The target is a DUF4254 domain-containing protein from Nocardia arthritidis.

Target sequence: MGCDPVGDSSARDGGAVNSTLPTRYEVLQACRGELDSDHPLLAAARQLTRWHERRLVAGTSECPESASRKPEPDPASPVTGSPCGAAESRADLITRIDRWAEIHVPPVRGAAFVHTETLGSVLDRLAYLTAHAYTALAAHDEWELWFLWERLAELSCAYEDLVTELAAGRRRLPGTMI

Starting minibinder: SRELLEVLRELVEEARRSSRSVRRVAEFAYELFGDDDGDDEETIRQAVRFLRRVLERDERRRRR

Structure prediction before any mutation:
């Protein structure tokens, strides 16, 4: 539960915080599962990272022998089939991020440059790189880790620059009407 | 784990004298692991090990 705050959050509701772009640090920690936040973008980034992690695990460790031996899944670990309902597809998560951006990142007058990717695409790539880099780190695959960390560091800086440029009004996210 | 975080910080300082890409990687690792008690010690140890290798490779390239 708590995956989709509908916004009525009463009292001192974190609406103002949840209506601003998270920092690059917050995004990275959310992807790693080290930040527990109600921010919709951080929750989506975490879910995207888990989506990518599941693909990695499914491709490497679920051997047929194990599958045939355990017809019963672990009854005590409904990790992905939890109360949040059916697992949200990667495309749905990306769309949800972009819908948030349409609402909370207002178009700015006269932005001279439109960013080439949507915010959802950027966060998806951060999640992908995080999942794969973490796997490479655990596997002691130094060449793969170097490549992935270089790309992840580069993209995280690009995210920070994007946030700065959006706030300054020099750049705008791709959208239908400007 | 405090010892490992100190080693990580020292590696980042050493990396400041390395190429731009090595410095970026080292600073990124510190950002992820450098101020958090939540990360497990094995993960931080693997990051330290990785950075040592990166710095060693960069130094060998610079000596050519």
């Amino acid at each position: 539960m708590g995956c989709d705050p509908v916004g009525d959050s009463s009292a001192r509701d974190g609406g103002a915080v949840n209506s601003t772009l998270p920092t690059r640090y917050e995004v990275l920690q959310a992807c790693r599962g080290e930040l527990d936040s109600d921010h919709p973008l951080l929750a989506a980034a975490r879910q995207l990272t888990r989506w990518h992690e599941r693909r990695l695990v499914a491709g490497t460790s679920e051997c047929p022998e194990s599958a045939s031996r355990k017809p019963e899944p672990d009854p005590a670990s409904p990790v992905t089939g939890s109360p949040c309902g059916a697992a949200e597809s990667r495309a749905d998560l990306i769309t949800r991020i972009d819908r948030w951006a349409e609402i909370h990142v207002p178009p700015v007058r006269g932005a001279a440059f439109v960013h080439t990717e949507t915010l959802g695409s950027v966060l998806d790539r951060l999640a992908y790189l995080t999942a794969h880099a973490y796997t490479a780190l655990a596997a002691h695959d130094e060449w793969e880790l170097w490549f992935l960390w270089e790309r992840l560091a580069e993209l995280s800086c690009a995210y920070e620059d994007l946030v700065t440029e959006l706030a300054a009004g020099r750049r705008r996210l791709p959208g239908t009407m400007i | 784990s405090r010892e490992l975080l100190e080693v990580l910080r020292e590696l980042v300082e050493e990396a400041r004298r390395s190429s731009r890409s090595v410095r970026r990687v080292a600073e990124f690792a510190y950002e992820l692991f450098g101020d958090d008690d939540g990360d497990d010690e094995e993960t931080i140890r693997q990051a330290v090990r990785f950075l040592r290798r990166v710095l060693e490779r960069d130094e060998r390239r610079r000596r050519r």

All structures and binding changes here come from a model's predictions for each variant, and none has been measured.

## Q46R and R49E in helix 3

Do Q46R and R49E together bring about stronger predicted binding than that of the parent, the best design so far? No, the mutant matches the parent, so neither mutation is kept.

The binder's Gln46 rests against the target's Leu137 and His140 and hydrogen bonds to His140. Arginine still leans on both, adds contact with Ala138 and moves the hydrogen bond to that residue's backbone. The binder's Arg49 only grazes the target's His140 and Glu142, and glutamate there makes no lasting contact. The binder's Phe50 also picks up Glu142. One polar arrangement seems to replace another of similar worth, though the two mutations could be offsetting each other.

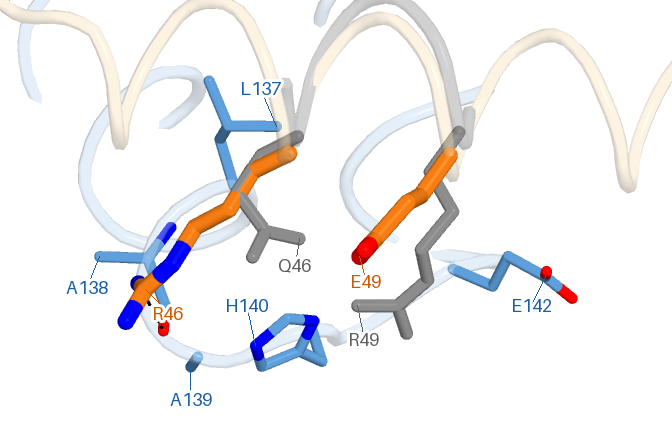
Q46R and R49E near the target's Leu137, Ala138, His140 and Glu142, with old side chains in gray, new ones in orange and target residues in blue. Here and below, any dashes link polar atoms that lie close in one sampled model; only those that persist from model to model count as bonds in the text.

## S21M in helix 2

Suppose S21M were present. Would the design become a poorer binder? Yes, the prediction is for a poorer one, and serine stays.

The binder's Ser21 sits against the target's Trp146. Methionine can be a good partner for an aromatic ring, but the model cannot place this mutant on the target with confidence. A plausible reading is that the helix lies too close to Trp146 to admit a long side chain.

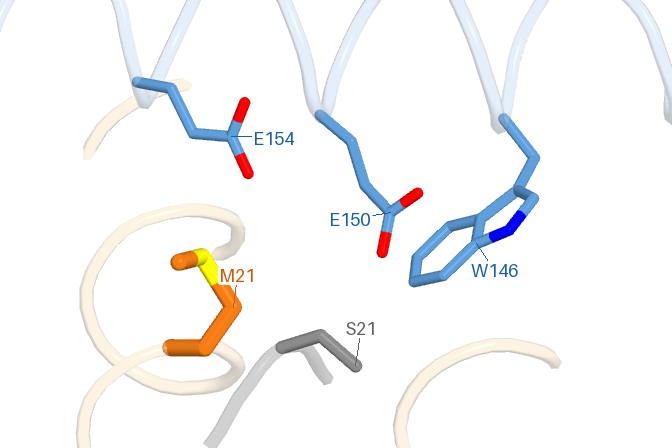
S21M beside the target's Trp146, Glu150 and Glu154.

## L5N in helix 1

If the parent acquires L5N, which direction would predicted binding move? Probably nowhere, and the parent is unchanged.

Neither leucine nor asparagine at binder position 5 keeps any contact with the target. Trading a hydrophobic side chain for a polar one could matter to the binder's own stability, but it leaves no clear mark on the modelled binding.

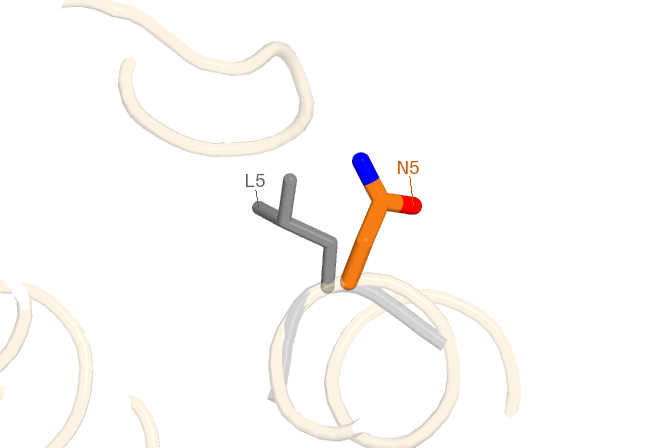
L5N, with no target residue close enough to draw.

## Q46L in helix 3

Is the Q46L mutant predicted to be a stronger binder than the parent? No, a weaker one, so Gln46 remains.

Leucine might seem a natural neighbor for the target's Leu137, but it cannot make glutamine's hydrogen bond to His140, and the mutant has no reliable docked structure. Arginine, tolerated here alongside R49E, does offer a hydrogen bond. That suggests this spot suits a side chain that can both pack and reach a polar partner.

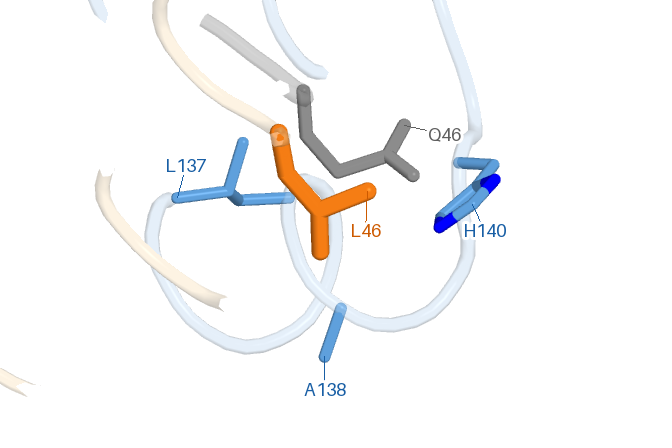
Q46L beside the target's Leu137, Ala138 and His140.

## F28Y in helix 2

Does F28Y bring about stronger binding than the parent's? No, predicted binding weakens, and the mutation is dropped.

The binder's Phe28 nestles against a hydrophobic patch made of the target's Leu28, Trp149, Leu152 and Ala153. Tyrosine adds only a hydroxyl, yet the model loses confidence in how the two proteins meet. The hydroxyl probably either crowds the patch or is buried without a hydrogen bonding partner.

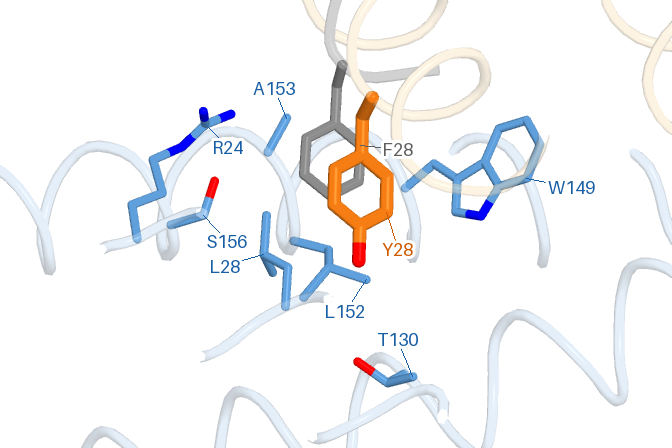
F28Y among target residues including Leu28, Trp149, Leu152 and Ala153.

## V54F in helix 3

Suppose the binder carried V54F. Would it bind more poorly? Yes, according to the prediction, so valine is retained.

The binder's Val54 touches the target's Trp146, the same ring that Ser21 meets from helix 2. Phenylalanine could in principle stack with tryptophan, but no convincing complex emerges. As at position 21, the likeliest explanation is too little room for a larger side chain.

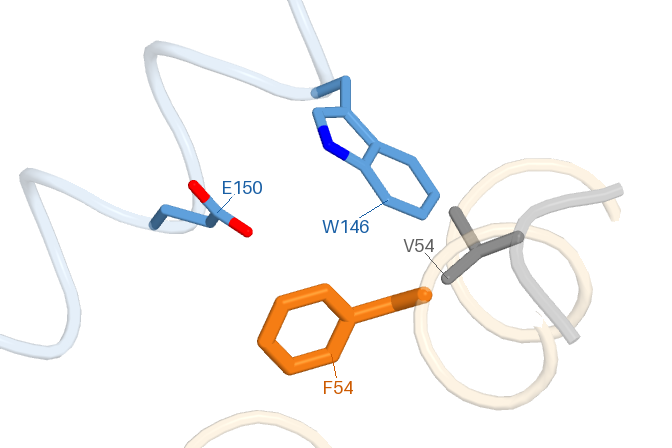
V54F near the target's Trp146 and Glu150.

## D37G in the loop

If the parent acquires D37G, which way would predicted binding move? Upward, most likely, and this mutant becomes the new parent.

Binder position 37 lies in the loop between helices 2 and 3, and has no steady contact with the target as either aspartate or glycine. Elsewhere, the binder's Arg24 loses its salt bridge to the target's Glu150, and the binder's Phe33 comes away from the target's Arg32. These contacts do not explain the gain. Glycine may let the loop turn more easily, or removing a charge may ease repulsion in an aspartate-rich stretch.

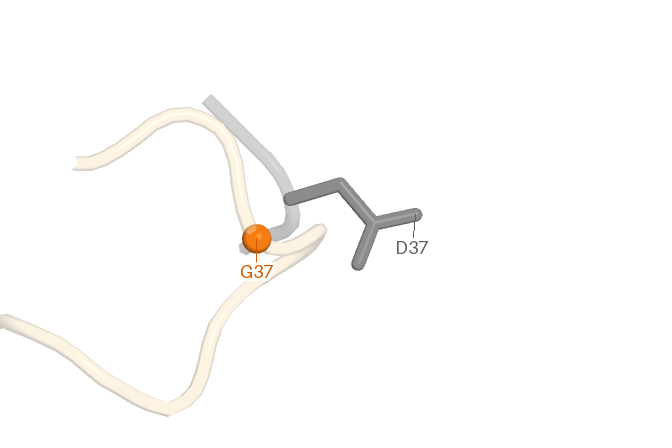
D37G, with no target residue near enough to be shown.

## D39E in the loop

Is the D39E mutant a stronger binder than the parent? No, it is predicted to be weaker and is set aside.

The binder's Asp39 forms a salt bridge with the target's Arg32 while sitting near the like charge of the target's Glu34. Glutamate keeps both features and also packs against Arg32, so the contacts alone do not account for the decline. Perhaps the longer side chain carries its negative charge to a less comfortable place beside Glu34.

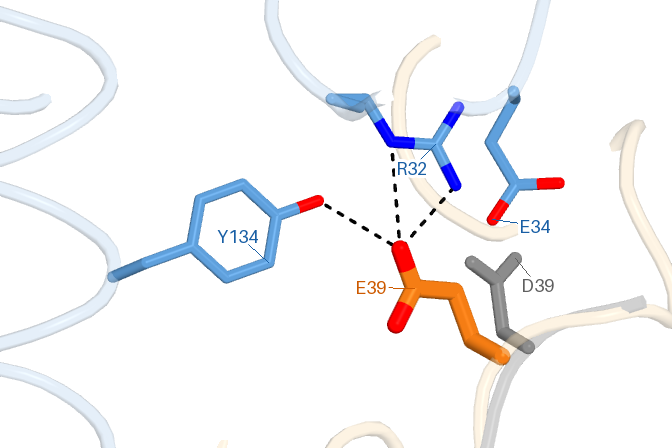
D39E with the target's Arg32, Glu34 and Tyr134.

## G38R in the loop

Does G38R bring about stronger binding than the parent's? No, binding weakens in the model, and Gly38 stays.

The binder's Gly38 just brushes the target's Glu34, so arginine might be expected to find a salt bridge. Instead, the mutant's placement becomes uncertain. Glycine permits backbone angles that other residues disfavor, and the loop may depend on that freedom. The nearby positive charge of the target's Arg32 could also be unwelcoming.

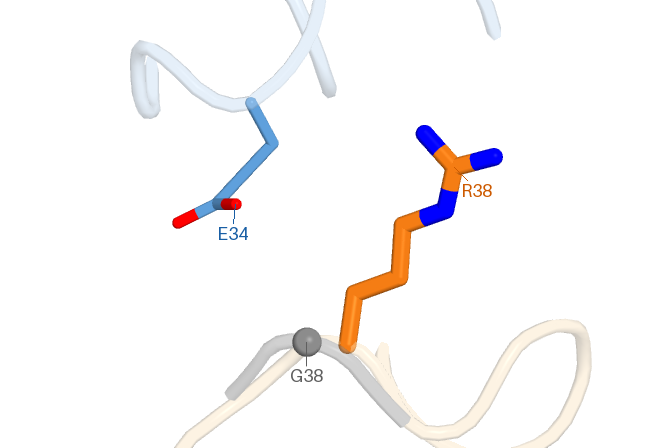
G38R next to the target's Glu34.

## F28L in helix 2

Suppose F28L were present. Would the design become a poorer binder? No, it is predicted to be a better one, and it takes over as the parent.

Leucine keeps phenylalanine's contacts with the target's Trp149, Leu152 and Ala153 but no longer reaches the target's Leu28. Its neighbors adjust too. The binder's Ser21 gains contact with Glu150 and its Leu32 with Tyr134, while its Arg24 moves from Ala153 and Glu154 to Cys157. The binder's Ala29 loses touch with Trp149.

The smaller side chain may let helix 2 settle more comfortably. Taken with the tyrosine result, this points to a patch that prefers a nonpolar residue of moderate size.

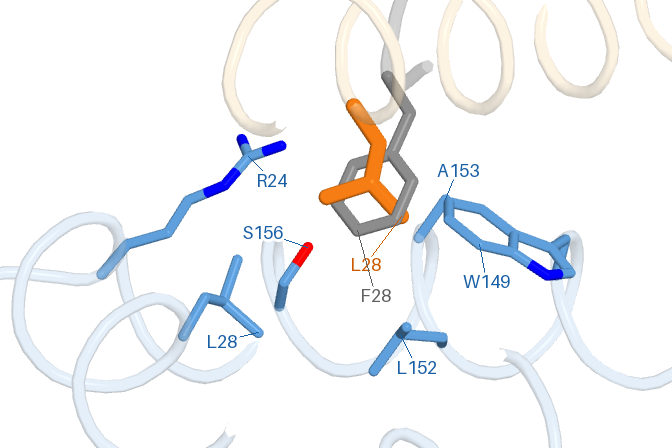
F28L among target residues including Leu28, Trp149, Leu152 and Ala153.

## Y30A in helix 2

Should the parent acquire Y30A, which direction would binding move? It is expected to stay flat, and the mutation is not carried forward.

Although the binder's Tyr30 belongs to a helix that meets the target, it makes no regular contact itself, and neither does alanine. Removing the whole ring therefore appears to cost the interface little.

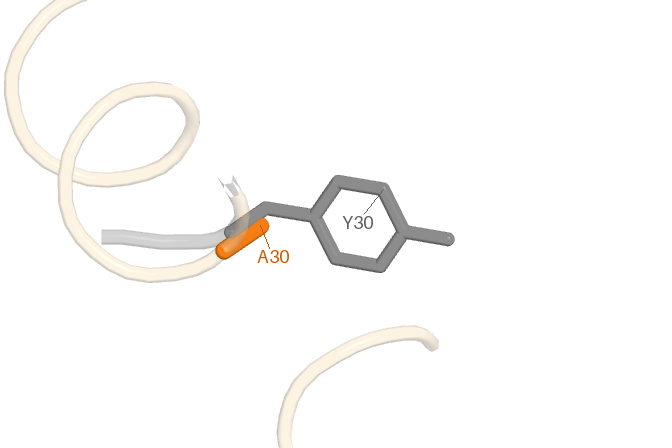
Y30A, with no target residue within drawing range.

## D39N in the loop and L55V in helix 3

Is the mutant with D39N and L55V a stronger binder than the parent? Yes, the model makes it stronger, and both mutations pass into the new parent.

Asparagine at binder position 39 replaces the salt bridge to the target's Arg32 with a hydrogen bond, and no longer holds a negative charge near the target's Glu34. Position 55 stays clear of the target as either leucine or valine. The binder's Val22 also comes into contact with the target's Trp146.

Relief of charge repulsion would fit the poor showing of glutamate at 39, but L55V could instead be adjusting how the binder's helices pack. Since the mutations arrive together, neither can take the credit.

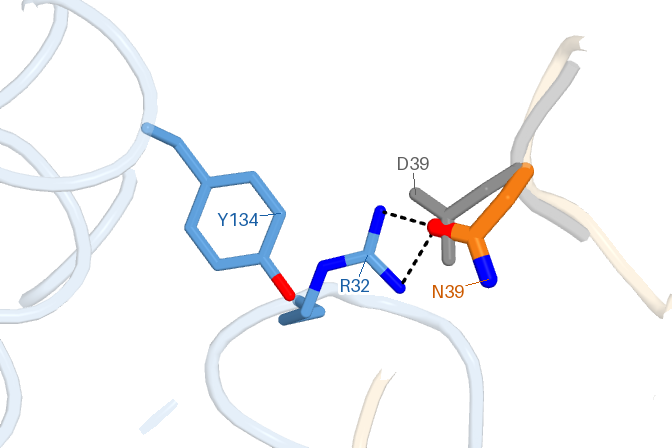
D39N beside the target's Arg32 and Tyr134.

## V25W in helix 2

Does V25W bring about stronger binding than the parent's? No, predicted binding weakens sharply, and valine is kept.

The binder's Val25 lies at the heart of the interface, against the target's Trp146, Trp149 and Glu150. With tryptophan in its place, the model finds no dependable way to dock the binder. A double ring probably cannot fit where valine does without pushing helix 2 off the surface.

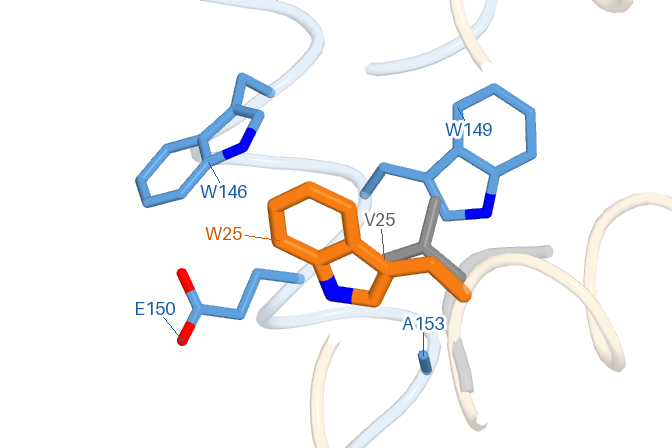
V25W among the target's Trp146, Trp149, Glu150 and Ala153.

## V22A and F33T in helix 2

Suppose V22A and F33T were both present. Would the design become a poorer binder? Yes, a far poorer one in the prediction, so both are discarded.

In the parent, the binder's Val22 meets the target's Trp146, and its Phe33 lies against the target's Tyr134 and Trp149. Both mutations remove hydrophobic surface, and threonine adds a polar group beside the aromatic rings. The resulting complex is too uncertain to interpret. Lost packing toward both ends of the helix is a reasonable explanation, but each mutation's share is unknown.

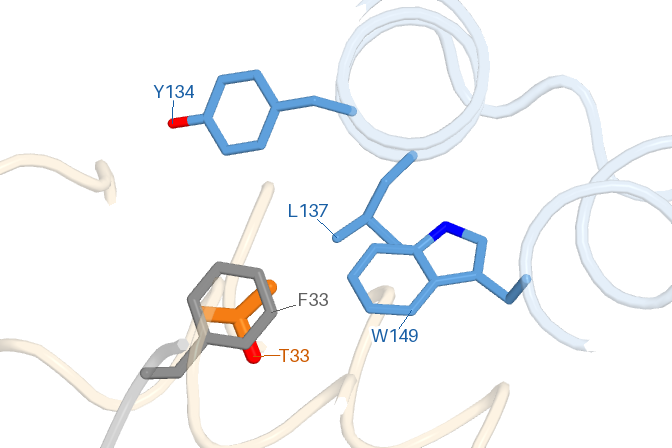
F33T near the target's Tyr134, Leu137 and Trp149.

## A29M in helix 2

If the parent acquires A29M, where would predicted binding go? Upward, most likely, making this mutant the new parent.

The binder's Ala29 lost its contact with the target's Trp149 when F28L came in. Methionine reaches that ring again. Its flexible, sulfur-containing side chain suits an aromatic surface, and it seems to fill an available gap, which may be why extra bulk helps here.

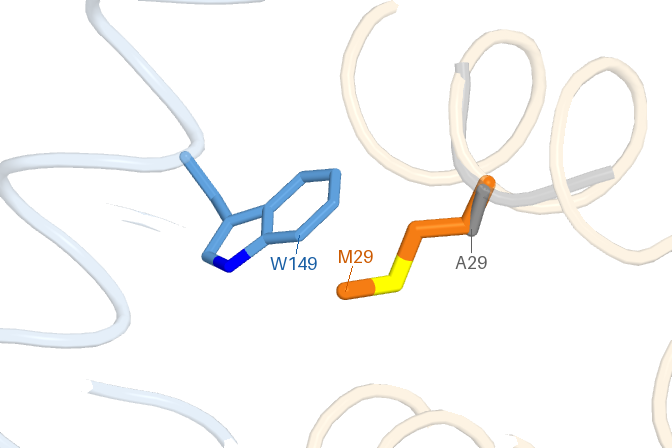
A29M beside the target's Trp149.

## R20P in helix 2

Is the R20P mutant a stronger binder than the parent? No, it is predicted to be much weaker, and Arg20 stays.

The binder's Arg20 has no persistent contact with the target, so a lost interaction does not explain why the mutant fails to dock confidently. Proline restricts the backbone and lacks an amide hydrogen. It may distort the start of the segment that presents Ser21, Val22 and Val25 to the target's Trp146.

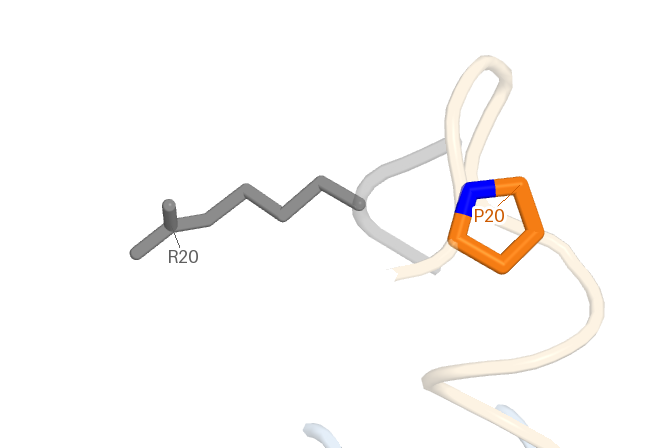
R20P, with the mutant laid onto the parent's pose and no target residue close enough to draw.

## What the target wants

The best design overall combines F28L, A29M, D37G, D39N and L55V. Its interface is modelled with confidence, and its predicted binding is far better than that of the starting design.

Final sequence: SRELLEVLRELVEEARRSSRSVRRVAELMYELFGDDGGNDEETIRQAVRFLRRVVERDERRRRR

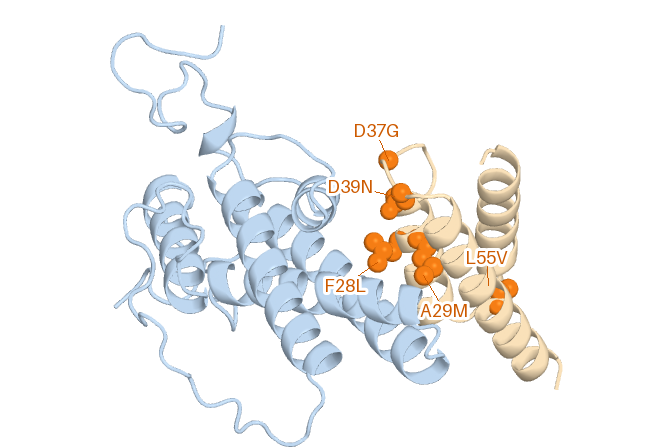
The final complex, with the target in pale blue, the binder in pale orange and side chains that differ from the start as orange spheres.

The predictions favor a close, largely hydrophobic fit around the target's Trp146 and Trp149. Near Trp146, that means compact side chains at binder positions 21, 25 and 54, with Val22 and Phe50 adding to the packing. Around Trp149, they favor leucine at 28 and methionine at 29, supported by Leu32 and Phe33.

Polar contacts border this core. Binder position 46 appears to need a hydrogen bonding side chain near the target's His140. The binder's Glu31 and Arg53 pair with the target's Arg24 and Glu142, though neither was varied. In the binder's loop, the model prefers glycine at 37 and 38, and neutral Asn39 at least in company with Val55. Positions 5 and 30 tolerate the changes tried.

The predictions argue against added bulk at 21, 25 or 54, tyrosine at 28, leucine at 46, arginine at 38, glutamate at 39, proline at 20, and trimming Val22 and Phe33 together.